User: The target is the FdxN element excision controlling factor protein from Cyanophyceae.

Target sequence: MDTIAQYYSIIYPILKEYADLPYRFGEVQRRLIVSDDKTHYFFMTWGWERGTRIHGCIVHLEVVGDKVWIHEDGLEDGIADDLLRAGIPPEKIVLGFHPPEVRPYTGFAVG

Starting binder sequence: SSYYYSPELAEIFEELVEVVRKFKAGELSKEETLKRLEEIEEKLANIGKAEKNLHRQHETITKNFKKFVLQ

Structure prediction before any mutation:
């Protein structure tokens, strides 16, 4: 199983579980969208909440080489801990939503 | 989109990035850097925790960079 397929077997169930959670606002959609080559994962939300337009990306992950890049992480507890618990080590995770200057100090990979 | 964003947290983080960049470029002394990192720690302690994950990561980055400066 190649690296992309291995990460898909880990990442897809994690994000699908978040996307399948029931939400208390019935006019808001949340969907997991995966690129055809399985290198990009988008956990998206859109709709209306109390008259306010909602549209955005909650989580964006990308598989680049042997690493998982987190480009967006809007989960309250973050997605990185879920990846760690599933067996992806910190040296294979990049917090891409932080600028390069601070990545050496995150406890995760620099790139 | 906007419910995961705090202007206050973003502003503190911009300061943290600037402090890291300036210290590594030799534009801040060790003492000046540590003082600004302590101010950042205080600001983080005094704001709300609506963005718990990002807040925690900013605290971790500040702590780890402070350790780097002290070595």
């Amino acid at each position: 199983m190649d690296t992309i397929a291995q990460y898909y077997s880990i990442i897809y169930p994690i994000l699908k579980e978040y996307a399948d959670l029931p939400y208390r606002f019935g006019e808001v959609q949340r969907r997991l969208i995966v690129s055809d080559d399985k290198t990009h994962y988008f956990f998206m939300t859109w709709g209306w909440e109390r008259g306010t337009r909602i549209h955005g990306c909650i989580v964006h992950l990308e598989v680049v080489g042997d690493k998982v890049w987190i480009h967006e992480d809007g989960l309250e507890d973050g997605i990185a801990d879920d990846l760690l618990r599933a067996g992806i080590p910190p040296e294979k995770i990049v917090l891409g939503f932080h600028p390069p200057e601070v990545r050496p100090y995150t406890g995760f990979a620099v790139g | 989109s906007s419910y995961y964003y705090s202007p206050e947290l973003a502003e503190i983080f911009e300061e943290l990035v600037e402090v890291v960049r300036k210290f590594k470029a030799g534009e801040l002394s060790k003492e000046e850097t540590l003082k600004r990192l302590e101010e950042i720690e205080e600001k983080l302690a005094n704001i709300g925790k609506a963005e718990k994950n990002l807040h925690r990561q900013h605290e971790t980055i500040t702590k780890n960079f402070k350790k780097f400066v002290l070595q």

Model: All structures and outcomes here come from predictions of the interface, not from measurements.

User: The first candidate is N64W in the binder. What happens?

Model: N64, in helix 3, lies against target Y105 and hydrogen-bonds to its backbone. With tryptophan, computed binding goes down sharply, and the binder can no longer be placed reliably. The large ring probably cannot fit where the small amide makes its bond. The starting design remains the parent.

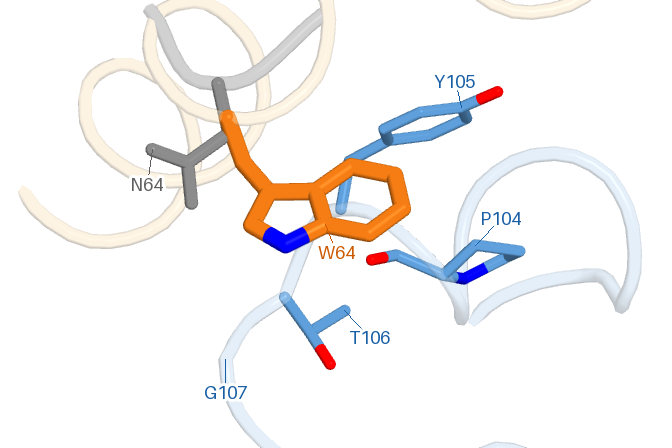
N64W is overlaid on the parent's pose near target P104, Y105, T106 and G107, with the old side chain gray, the new one orange and target residues blue. Throughout, dashed lines are the polar contacts of just the one model drawn; the text goes by what most predictions agree on, which may be fewer bonds.

User: What about A50G?

Model: A50 sits in a binder loop and has no stable contact with the target. Computed binding goes up, so A50G is carried forward. Glycine makes no contact either, but binder Y3 now rests on target E72. A more flexible loop may help the binder settle into place.

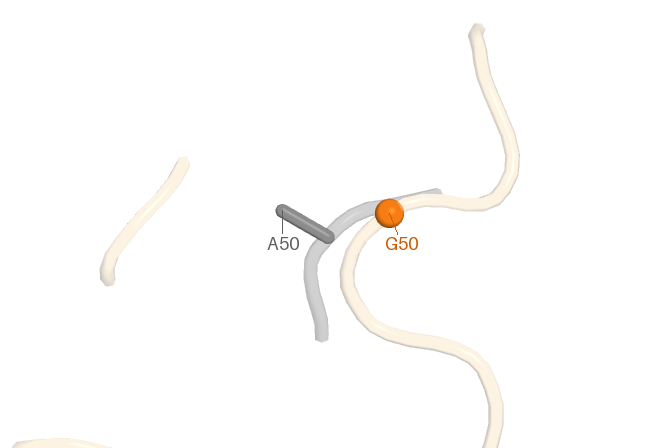
A50G is shown with no target residue near enough to draw.

User: How does I61W do on that parent?

Model: I61, in helix 3, nestles among target H98, V102, Y105 and T106. The mutation sends computed binding far down and leaves no trustworthy pose. A site that accommodates isoleucine is likely too tight for tryptophan.

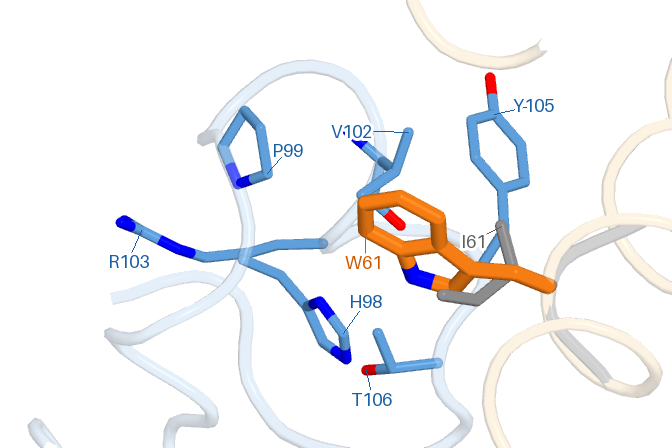
I61W is overlaid on the parent's pose among target residues including H98, V102, Y105 and T106.

User: And V20A?

Model: V20, in helix 1, leans on target E101. Computed binding goes down. Alanine still reaches E101, but binder K24 loses its hydrogen bond to target Y105, and binder Y3 leaves target E72. Valine's extra bulk may help hold helix 1 in position.

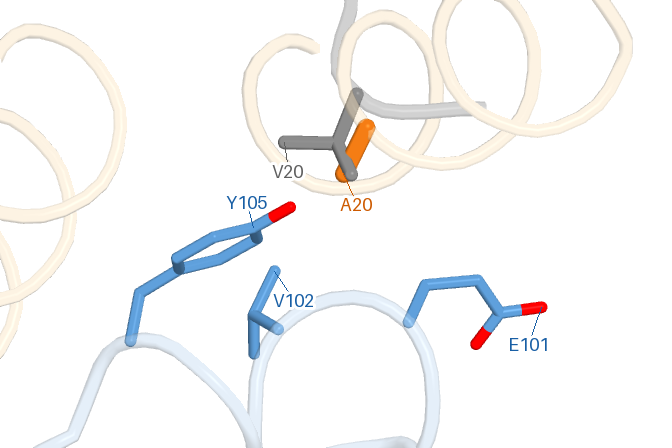
V20A appears beside target E101, V102 and Y105.

User: What does I61M do?

Model: It replaces the isoleucine that touches target H98, V102, Y105 and T106, and computed binding goes down. Methionine keeps those partners, and binder Q57 gains a contact with target L95, so the contacts alone don't explain the drop. Perhaps the stiffer, branched isoleucine fills the site more snugly.

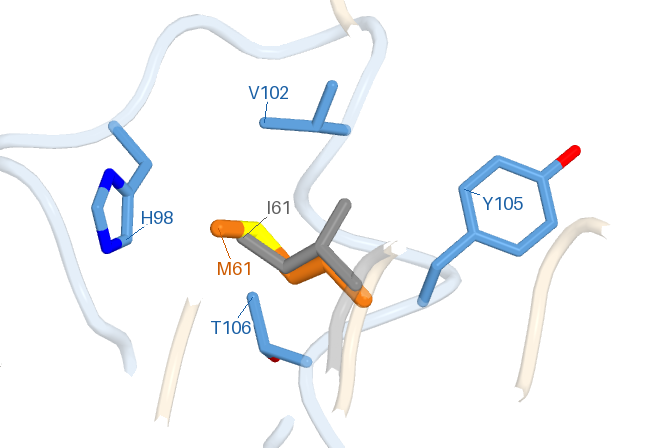
I61M is shown among target H98, V102, Y105 and T106.

User: How does L54R fare?

Model: L54, in helix 3, sits against target F97. Here computed binding goes down. Arginine still meets F97, but its flexible, charged side chain is probably a poorer match for this nonpolar spot than leucine.

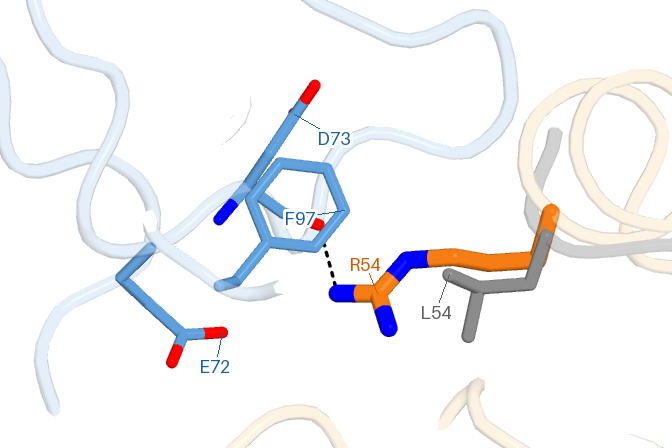
L54R appears with target E72, D73 and F97.

User: What happens with F65M?

Model: F65, in helix 3, presses against target Y105. Computed binding goes down steeply. Methionine retains that contact, but the hydrogen bond from binder K24 to Y105 disappears. The phenylalanine ring may hold the tyrosine in place better than a flexible chain can.

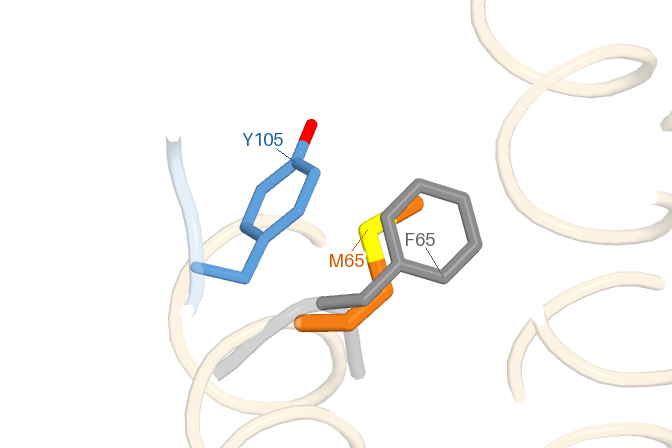
F65M is shown next to target Y105.

User: And T60I?

Model: T60, in helix 3, only grazes target Y105 and T106. With isoleucine, computed binding goes up, making A50G/T60I the parent. I60 touches the same residues just as lightly, and binder Y3 loses its contact with target E72, which therefore seems dispensable. The contacts don't account for the gain, though isoleucine may suit the helix better than threonine.

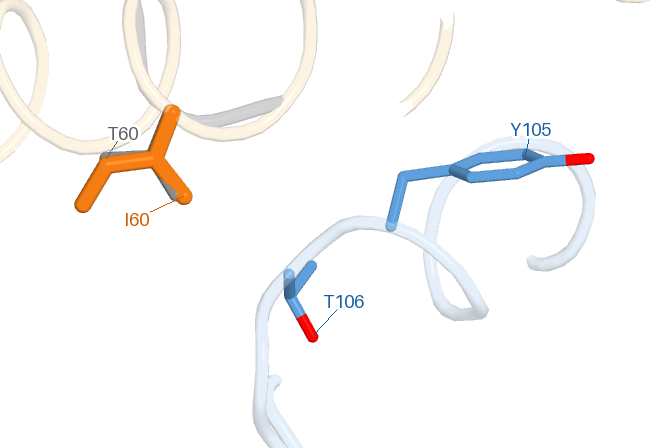
T60I appears beside target Y105 and T106.

User: What does F68I do?

Model: F68 is another helix 3 residue lying against target Y105. Computed binding goes down. Isoleucine still touches Y105, but binder K24 again loses its hydrogen bond there. As with F65M, this suggests that aromatic neighbors help orient the target's tyrosine.

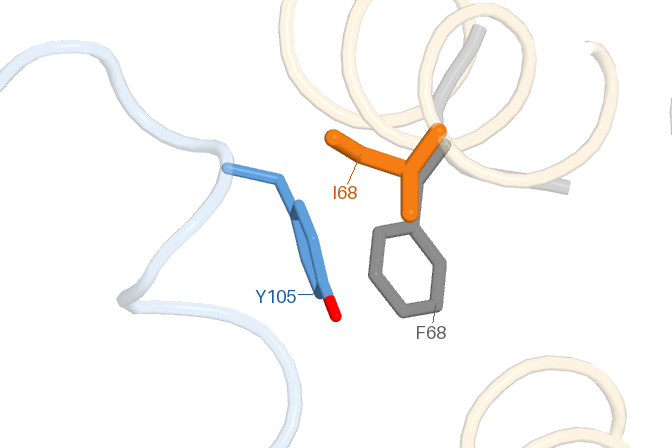
F68I is shown next to target Y105.

User: How about S1G/Y3M/L54G together?

Model: In the binder's opening loop, S1 brushes target E72 and Y3 has no lasting contact, while L54 in helix 3 touches target F97 only lightly in this parent. Computed binding goes down for the combination. G1 still brushes E72 and M3 settles on F97, but G54 no longer reaches the target. Glycine could cost both packing and helix stability, although no mutation is isolated here.

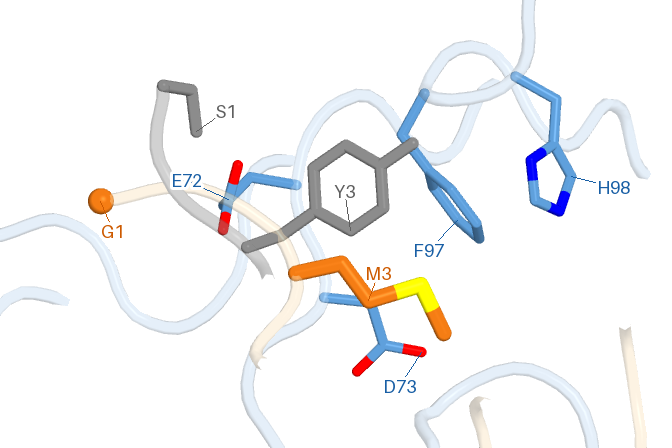
Y3M and S1G appear with target E72, D73, F97 and H98.

User: And S2N alone?

Model: S2, in the same loop, skims target E72. Computed binding stays about level, and the parent is retained. Asparagine has no persistent contact, so that light touch probably contributes little.

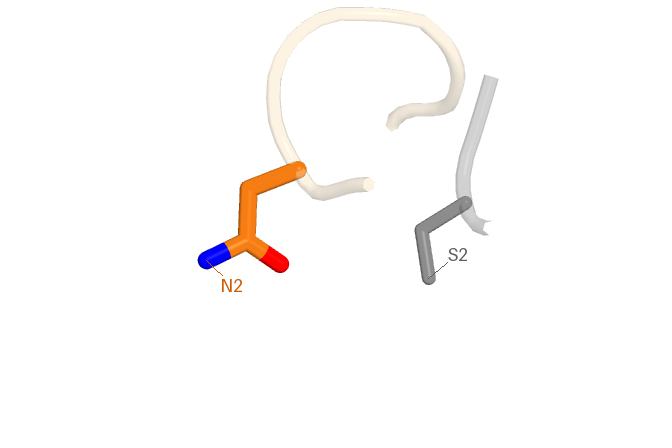
S2N is shown with the parent overlaid on the new pose and no target residue close enough to draw.

User: What does I61W do now that the parent carries T60I?

Model: I61 still sits among target H98, V102, Y105 and T106. Once more, computed binding goes down heavily, with no dependable pose. Changing the neighboring residue apparently makes no room for tryptophan.

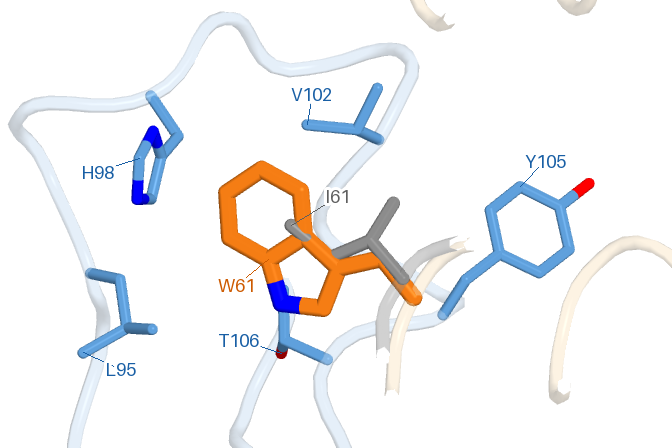
I61W appears with target L95, H98, V102, Y105 and T106.

User: What about R21K/R56K/I61R?

Model: R21, in helix 1, lies along target E101 and forms a salt bridge with it. In helix 3, R56 forms a salt bridge with target D81, and I61 occupies its site between target H98, V102, Y105 and T106. Computed binding goes far down, and the binder's placement becomes uncertain. Both lysines preserve the positive charge, so a long, charged arginine in the isoleucine's site is the likeliest cause, but this candidate cannot separate the effects.

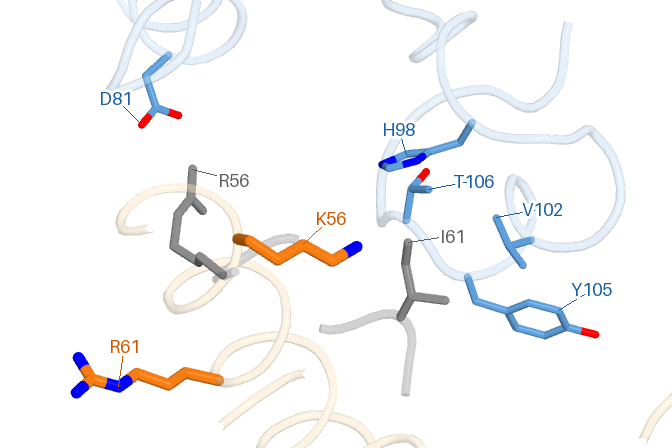
I61R and R56K are overlaid on the parent's pose near target D81, H98, V102, Y105 and T106.

User: And I61M on this parent?

Model: The isoleucine's partners are again target H98, V102, Y105 and T106. Computed binding goes down, as it does without T60I. Methionine touches them all, and binder L16 gains a contact with target V102. The repeat suggests that shape matters here beyond simply reaching the same neighbors.

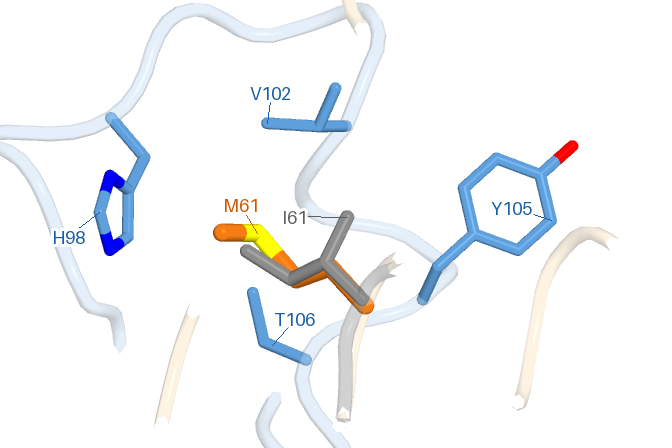
I61M is drawn with target H98, V102, Y105 and T106.

User: How does S1R/Y3Q/G50H fare?

Model: All are binder loop positions: S1 lightly touches target E72, while Y3 and G50 have no regular partner on the target. Computed binding goes down by a wide margin. None of the new residues holds a contact, though binder N53 gains a hydrogen bond to target D73. The contacts leave the drop unexplained. Losing glycine's flexibility would fit the A50G result, but the other mutations may contribute.

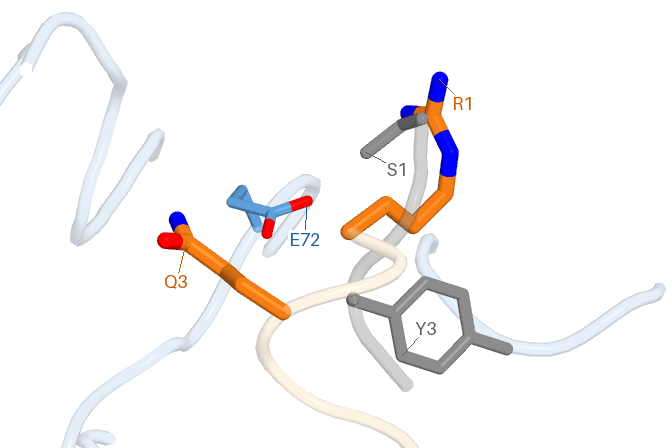
Y3Q and S1R appear near target E72, with the parent overlaid on the new pose.

User: What happens with E11A/E51Q/H58Y?

Model: E11 in helix 1 and E51 in a loop make no sustained target contact, and H58 in helix 3 just reaches target H98. Computed binding goes up, and this candidate becomes the parent. A11 and Q51 remain out of contact, while Y58 rests against H98. The larger ring may cover that histidine better, and removing negative charges may ease repulsion from the target's acidic residues. The gain cannot be assigned to any one mutation.

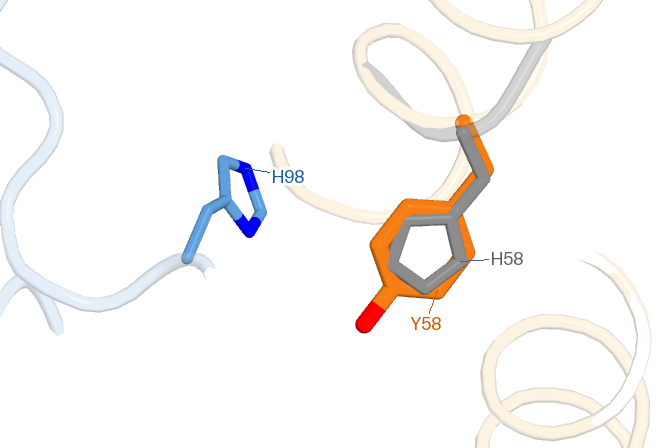
H58Y is shown beside target H98.

User: Which design is best overall?

Model: The one carrying E11A/A50G/E51Q/H58Y/T60I. Its computed binding is far above that of the starting design, and its interface is predicted with confidence.

Final binder sequence: SSYYYSPELAAIFEELVEVVRKFKAGELSKEETLKRLEEIEEKLANIGKGQKNLHRQYEIITKNFKKFVLQ

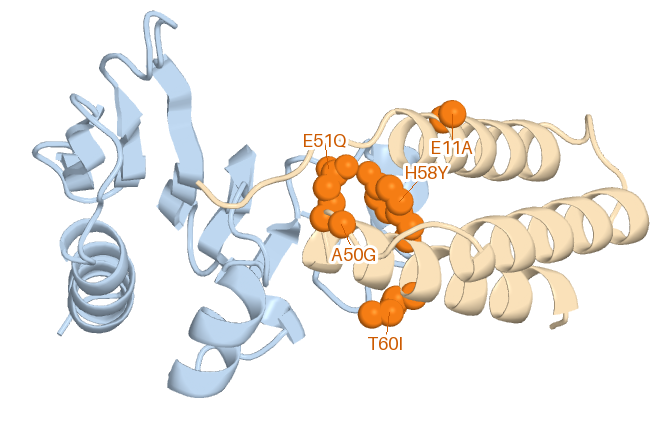
The whole final complex shows the target in pale blue and the binder in pale orange, with side chains that differ from the start as orange spheres.

User: So what does this target want from a binder?

Model: The predictions favor a close fit around target H98, V102, Y105 and T106, supplied mainly by helix 3. Binder position 61 does best with isoleucine among the residues tried. Around target Y105, they favor aromatic rings at binder positions 65 and 68 and a small hydrogen-bonding asparagine at 64. Binder K24 also bonds to that tyrosine, and computed binding goes down in each candidate seen to lose this bond.

Nearby, the favored binder residues are valine at 20 against target E101 and leucine at 54 against target F97. Glycine at 50 and isoleucine at 60 help without close contact, and tyrosine at 58 is supported only as part of a combination.

Other contacts appear in the final model but are not tested individually. Binder F13 covers target H98, P99 and V102. Binder N53 hydrogen-bonds to target D73 and the backbone of E76, and binder Q57 to target H98. Binder R21 and R56 form salt bridges with target E101 and D81, respectively.

The predictions argue against tryptophan at binder position 61 or 64, methionine and probably charge at 61, arginine at 54, shrinking V20, and giving up either phenylalanine beside target Y105.